# Designing a minibinder against a FAS1-like dehydratase domain

The target is a FAS1-like dehydratase domain-containing protein from Chloroflexota.

Target sequence: MNIKYAKKELDREYYSGPFLITEKLIAQFKNLNITKNQSSIFDNNVSSAEICNLFMPSLHKPDIKIEFGNLVFFAGQTMDLLSDVSSGDTLTASTKLSNVYSKTGRSGKMVFIEWKIIFKNQKNEYVSKIKESFVRIET

Starting binder sequence: MKKKYKKAYQMLQRLLIEHYVQGVSAEETLEKAKEIVKYAPDILIDDEEEYKEEYKEFKKLVKKLKN

Co-folded model of the target and the binder:
Amino acid sequence: MNIKYAKKELDREYYSGPFLITEKLIAQFKNLNITKNQSSIFDNNVSSAEICNLFMPSLHKPDIKIEFGNLVFFAGQTMDLLSDVSSGDTLTASTKLSNVYSKTGRSGKMVFIEWKIIFKNQKNEYVSKIKESFVRIET
Amino acid sequence: MKKKYKKAYQMLQRLLIEHYVQGVSAEETLEKAKEIVKYAPDILIDDEEEYKEEYKEFKKLVKKLKN
Repeated sequence: MNIKYAKKELDREYYSGPFLITEKLIAQFKNLNITKNQSSIFDNNVSSAEICNLFMPSLHKPDIKIEFGNLVFFAGQTMDLLSDVSSGDTLTASTKLSNVYSKTGRSGKMVFIEWKIIFKNQKNEYVSKIKESFVRIET
Repeated sequence: MKKKYKKAYQMLQRLLIEHYVQGVSAEETLEKAKEIVKYAPDILIDDEEEYKEEYKEFKKLVKKLKN
């Protein structure tokens, strides 16, 4: 069954930033990084691309007017970590709606919204590529 | 380098970022955490056995915050 939403938004790119990377932000991310990435590099001036997680809640996303659900949850993500981030770097992000689909859980129908995000630095080099999902449920 | 993290840690990390970096109130953060505990079995259903221990830890955290 088709889910009603603003399909014109599918694959449209929206931009966020610039995000200035500072030593303070690197330290803050180090304190908040609970995913225990063993390959992460942390020092005073350099962080892994996982620092992009600090900016995910603030990214520009259009209202896609989904006609389902009164509760919304972040439902996870995958990250392709492409380059490290140093203090003094400036990041920009592109965000696009990539998919809307449904599945049935224990409590009934769920609608998932997938976004694709690309972070780049001031040299136009890829920092990370993220696919994140949100889930809508009706109570 | 590609990274894959267990969903429960990602959900908790996102809540912490929203609270500490984006300024979401402690009260709103707690309410979202309670909702996640209530509905997380459906959100995690395909991987329930894989994430069972993480889900138990998340429930304990939310229970402490309620008190």

All structures and binding outcomes here are computed predictions, with no measured affinities behind them.

## Helix 1 and other binder sites

Problem: In the starting design, the first baseline, binder R14 in helix 1 lies against target M56, P57 and F74, hydrogen-bonds to target Q77 and forms a salt bridge with target E132. What does R14F do?

Solution: The mutant is a far poorer predicted binder. F14 touches target P57, F74 and F134, but the hydrogen bond and salt bridge are gone. Aromatic packing apparently cannot replace arginine's polar interactions.

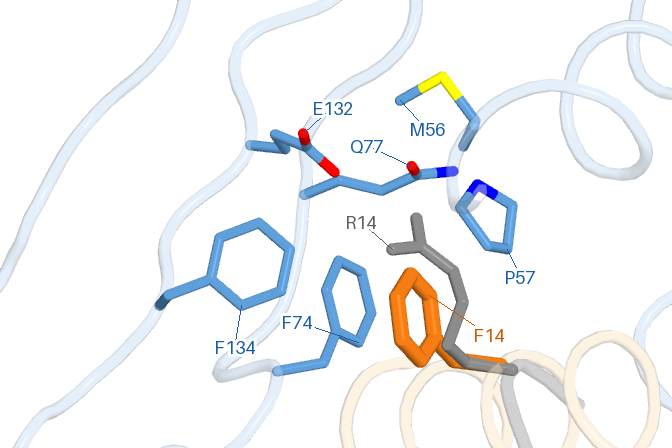
R14F beside target M56, P57, F74, Q77, E132 and F134, with the old side chain gray, the new one orange and target residues blue. Throughout, dashed lines are the polar contacts of just the one model drawn; a bond that most other predictions lack is treated as absent in the text.

Problem: Binder Q10, a turn earlier, rests on target F74 and Q77 and hydrogen-bonds to the latter's backbone. How does Q10E fare?

Solution: It is predicted to impair binding greatly. E10 keeps a backbone hydrogen bond but loses the packing. Since the side chains are similar in size, the cost may come from partly burying a negative charge.

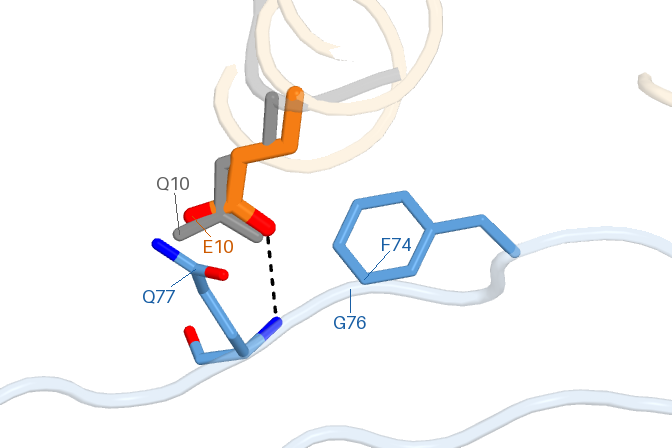
Q10E with target F74, G76 and Q77.

Problem: Binder Y9 in helix 1 grazes target I34. In helix 2, binder K32 has no stable partner, while binder D42 touches and hydrogen-bonds to target S107. What follows from Y9F+K32L+D42N?

Solution: This is a much poorer predicted binder, so the baseline stands. The mutant cannot be placed reliably on the target, leaving no contacts to show which edit is responsible.

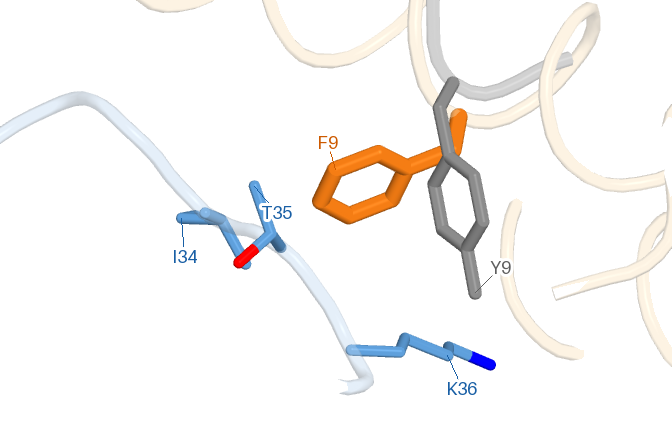
Y9F with target I34, T35 and K36.

## The loops and helix flanks

Problem: Binder I45, in the loop after helix 2, leans on target R106, and binder E54 in helix 3 makes no lasting contact. What is the effect of I45E+E54F?

Solution: The pair is predicted to improve binding and joins the baseline. E45 forms a salt bridge with target K103, while F54 finds no partner. Binder D42 also gains contact with target M110. An acid plausibly suits this basic patch, although the mutant does not separate the edits.

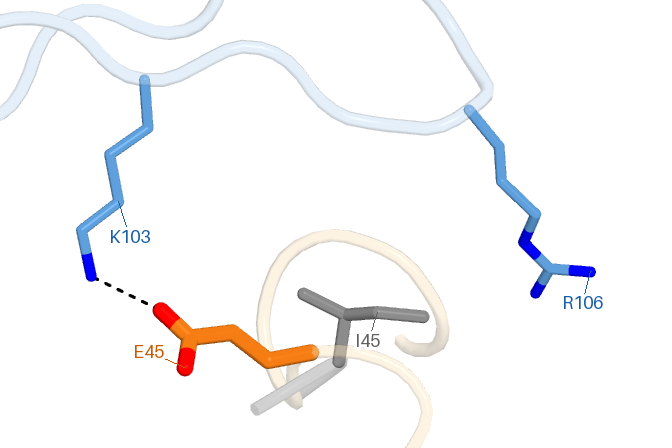
I45E with target K103 and R106.

Problem: Binder K2, in the N-terminal loop, brushes target M79 and D80, and binder Y20 in helix 1 sits on target L32. How does K2R+Y20N compare?

Solution: Predicted binding is about the same, and neither edit is kept. R2 forms a salt bridge with target D80. N20 still touches target L32 and adds a hydrogen bond from its backbone to target Q28. These polar gains may do little more than replace interactions with water.

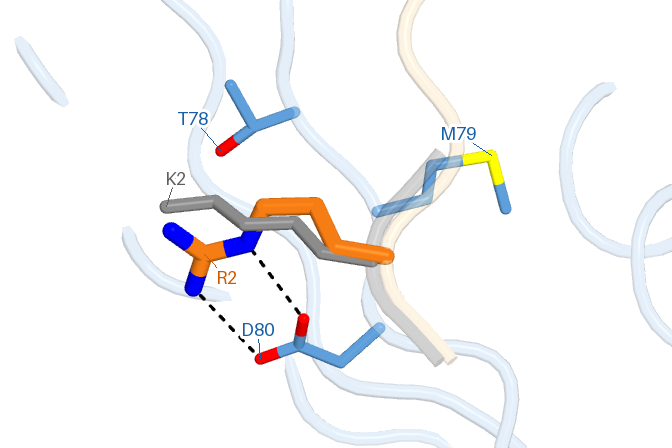
K2R with target T78, M79 and D80.

## The helices over target F73 and F74

Problem: Binder R14 retains its packing and its links to target Q77 and E132, while binder E53 in helix 3 has no regular partner. What does R14Q+E53D do?

Solution: It gives a poorer predicted binder. Q14 keeps only the contact with target F74, and D53 stays unengaged. The likely cause is that glutamine lacks arginine's reach and charge.

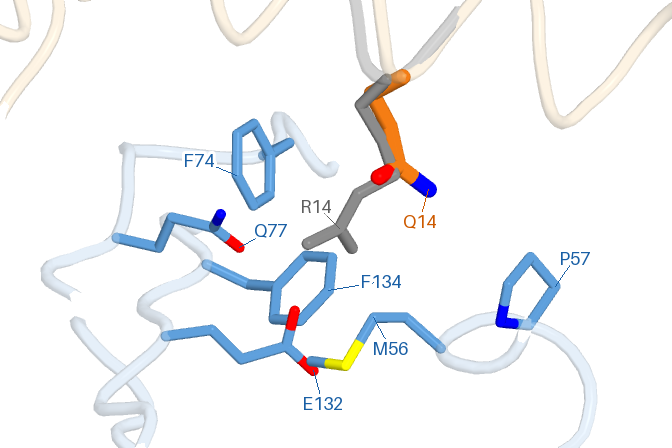
R14Q with target M56, P57, F74, Q77 and E132.

Problem: Binder L16 in helix 1 skims target L32, and binder K32 skims target F73. Binder Y39 in helix 2 spreads across target L71, F73, S107, I137 and T139. What about L16F+K32I+Y39Q?

Solution: Together they are predicted to impair binding. F16 settles against target L32 and I34, I32 remains marginal, and Q39 reaches only target F73 and I137. Losing tyrosine's broad ring may outweigh the added packing.

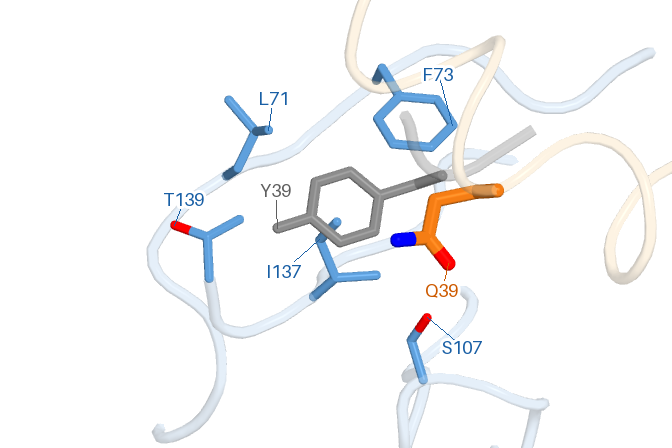
Y39Q with target L71, F73, S107, I137 and T139.

Problem: Binder I36 in helix 2 presses on F73, in a target strand. What happens with I36L?

Solution: The mutant is a better predicted binder and becomes the baseline. L36 still meets target F73, while binder K32 gains a hydrogen bond to the target V72 backbone. Binder M11 and L16 pick up target A75 and I34, respectively. Leucine branches farther from the backbone and favors helices, which may help the binder seat itself.

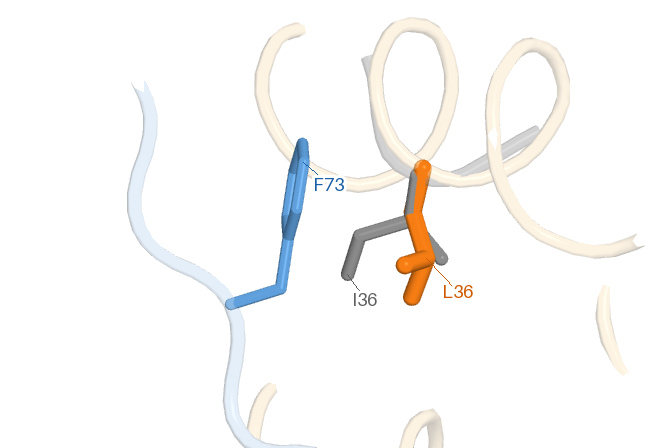
I36L with target F73.

Problem: Binder R14 pairs with target E132, binder loop residue D46 pairs with target R106, and binder E57 in helix 3 lightly contacts target I34 and K36. How does R14Q+D46N+E57D fare?

Solution: It is predicted to impair binding severely. Q14 again holds only target F74, and N46 scarcely reaches target R106, though D57 rests on target I34 and T35. Removing the salt bridges probably accounts for the decline.

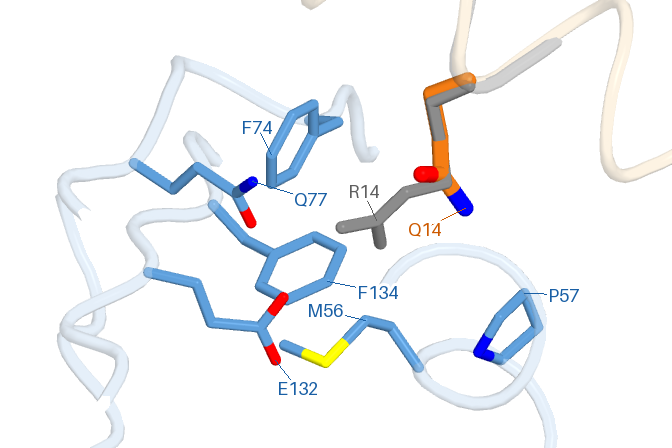
R14Q among target M56, P57, F74, Q77, E132 and F134.

## Along helix 1 and the end of helix 2

Problem: Binder Q22, at the end of helix 1, touches target P57. What does Q22Y change?

Solution: Predicted binding is essentially unchanged, so the baseline keeps Q22. Y22 covers target L54, P57 and S58 and hydrogen-bonds to the target L54 backbone. The contacts do not explain why this brings no benefit.

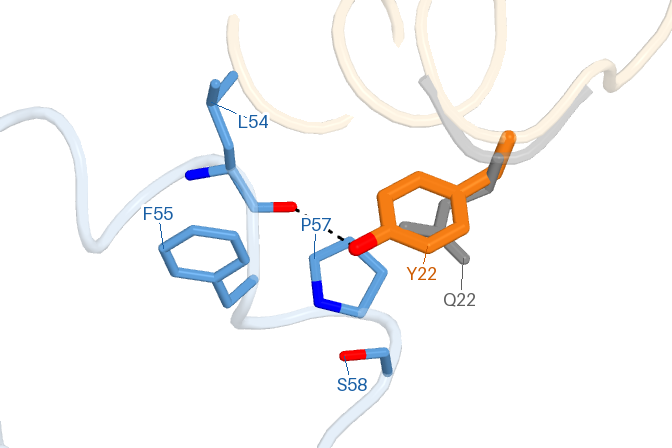
Q22Y with target L54, F55, P57 and S58.

Problem: Binder L12 in helix 1 has no persistent target contact in this baseline. What is the result of L12I?

Solution: The mutant is a comparable predicted binder and is not adopted. I12 is equally unengaged, which probably explains the tolerance, although binder L16 loses touch with target I34.

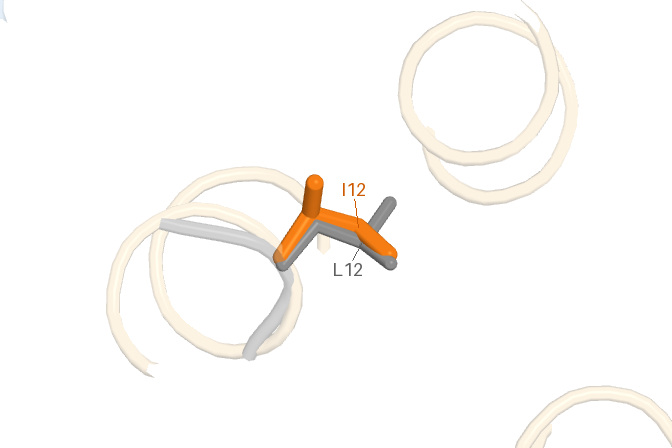
L12I, with no target residue near enough to be drawn.

Problem: In helix 1, binder K7 lies on target A75 and binder Q13 grazes target L32. Binder D42 nestles against target G105, R106 and M110, hydrogen-bonding to the backbone of target R106 and S107 and to the serine's side chain. How does K7R+Q13V+D42A compare?

Solution: A poorer predicted binder results. R7 and A42 make only glancing contacts, and V13 makes no lasting one. Alanine cannot reproduce aspartate's hydrogen bonds, a likely cost, though the other edits may contribute.

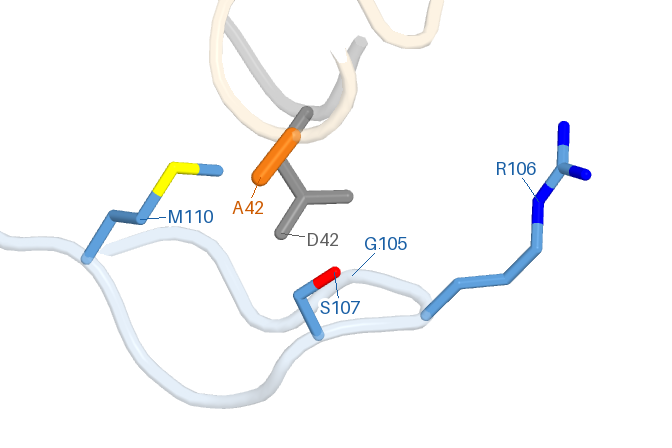
D42A with target G105, R106, S107 and M110.

Problem: Binder K6 and A8, around the start of helix 1, have no stable target partners, and binder Q22 touches target P57. What does K6L+A8G+Q22Y do?

Solution: The combination is predicted to improve binding and becomes the baseline. Y22 makes the same contacts as it does alone, while L6 and G8 remain unengaged. Binder K4 gains a salt bridge with target E50, as binder M1 and K2 release target L81 and D80. Since Q22Y alone is neutral, the benefit may involve this N-terminal rearrangement.

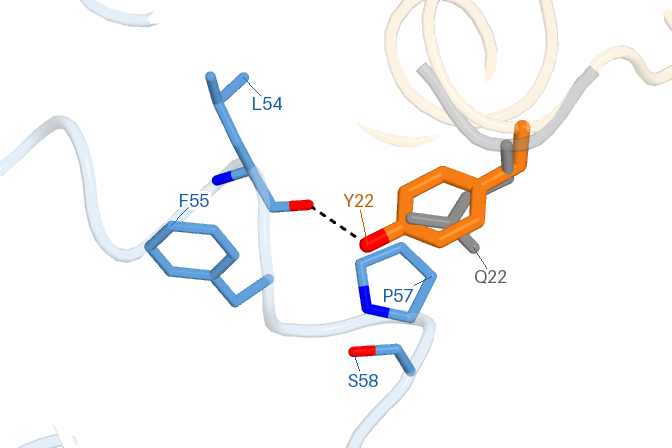
Q22Y beside target L54, F55, P57 and S58.

## The target's K103–M110 stretch and nearby strands

Problem: Binder E45 forms a salt bridge with target K103. What follows from E45L?

Solution: This edit is predicted to impair binding. L45 merely brushes target K103 and M110. As a lone edit, it supports the inference that the charge pair contributes to the earlier gain from I45E+E54F.

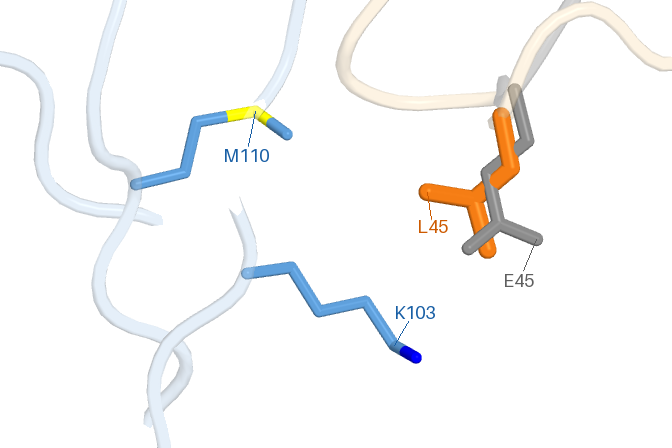
E45L with target K103 and M110.

Problem: Binder L6 has no regular partner, binder Y20 rests on target L32, and binder L36 meets target F73. How does L6K+Y20Q+L36I fare?

Solution: It is a poorer predicted binder. Contacts at the edited positions are unchanged, but binder K4 loses its salt bridge with target E50, and binder K32 its hydrogen bond to target V72. Those links first appear in the mutants introducing L6 and L36, so the reversals are plausible causes.

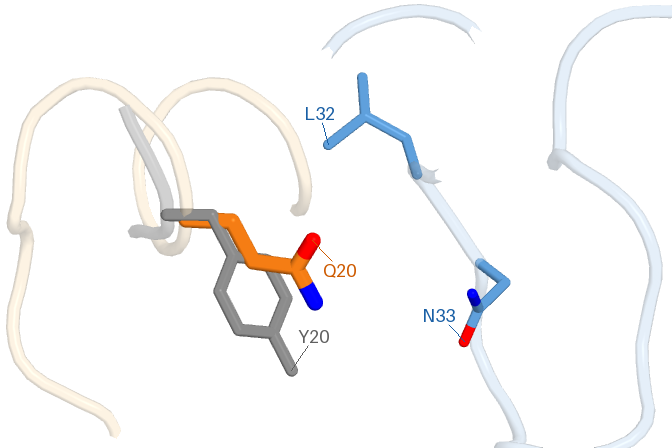
Y20Q with target L32 and N33.

Problem: Binder R14 still links to target Q77 and E132, and binder Y39 covers target L71, F73, S107 and I137. What is the effect of R14E+Y39H?

Solution: The mutant is a far poorer predicted binder, and it shifts on the target. E14 touches only target F74, while H39 retains target S107 and I137. Repulsion from target E132 and a smaller ring at binder position 39 may both contribute.

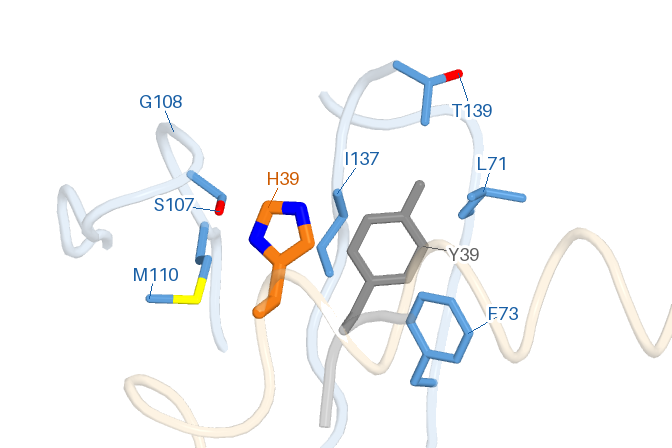
Y39H with target L71, F73, S107 and I137.

Problem: Binder E18 in helix 1 touches target P57, binder D42 hydrogen-bonds to target R106 and S107, and binder E45 pairs with target K103. What does E18W+D42V+E45W do?

Solution: It is predicted to impair binding sharply, and the binder changes position. W18 lies on target P57, V42 on target S107 and M110, and W45 on target G105. Nonpolar bulk seems a poor substitute for the lost hydrogen bonds and salt bridge.

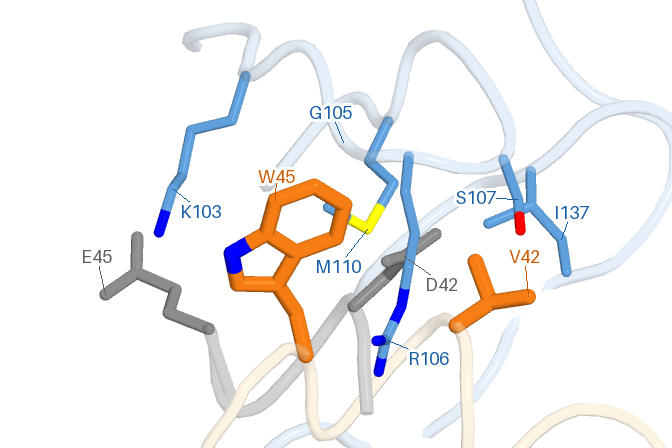
D42V+E45W with target K103, G105, R106, S107, M110 and I137.

## The whole interface

The best design carries K6L+A8G+Q22Y+I36L+I45E+E54F. It is a far better predicted binder than the start, with a confidently modelled interface.

Final binder sequence: MKKKYLKGYQMLQRLLIEHYVYGVSAEETLEKAKELVKYAPDILEDDEEEYKEFYKEFKKLVKKLKN

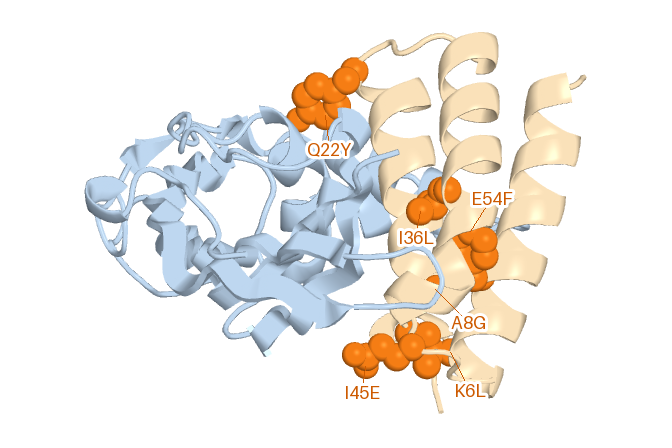
The final complex, with the target pale blue, the binder pale orange and side chains that differ from the start as orange spheres.

On binder helix 1, the predictions favor a neutral glutamine at position 10 and an arginine at 14 that reaches target Q77 and E132. On helix 2, they favor leucine at 36 against target F73 and, judging from combined edits, tyrosine at 39 across the nonpolar strand surface. Around target K103, R106 and S107, they favor acids at binder positions 42, 45 and 46, with the clearest evidence for E45. Binder L6, G8 and Y22 are favored as a group.

The predictions argue against replacing binder R14, making position 10 acidic, shrinking Y39 or neutralizing that acidic cluster. Added contacts alone do not ensure better predicted binding, especially when they come at the expense of these interactions.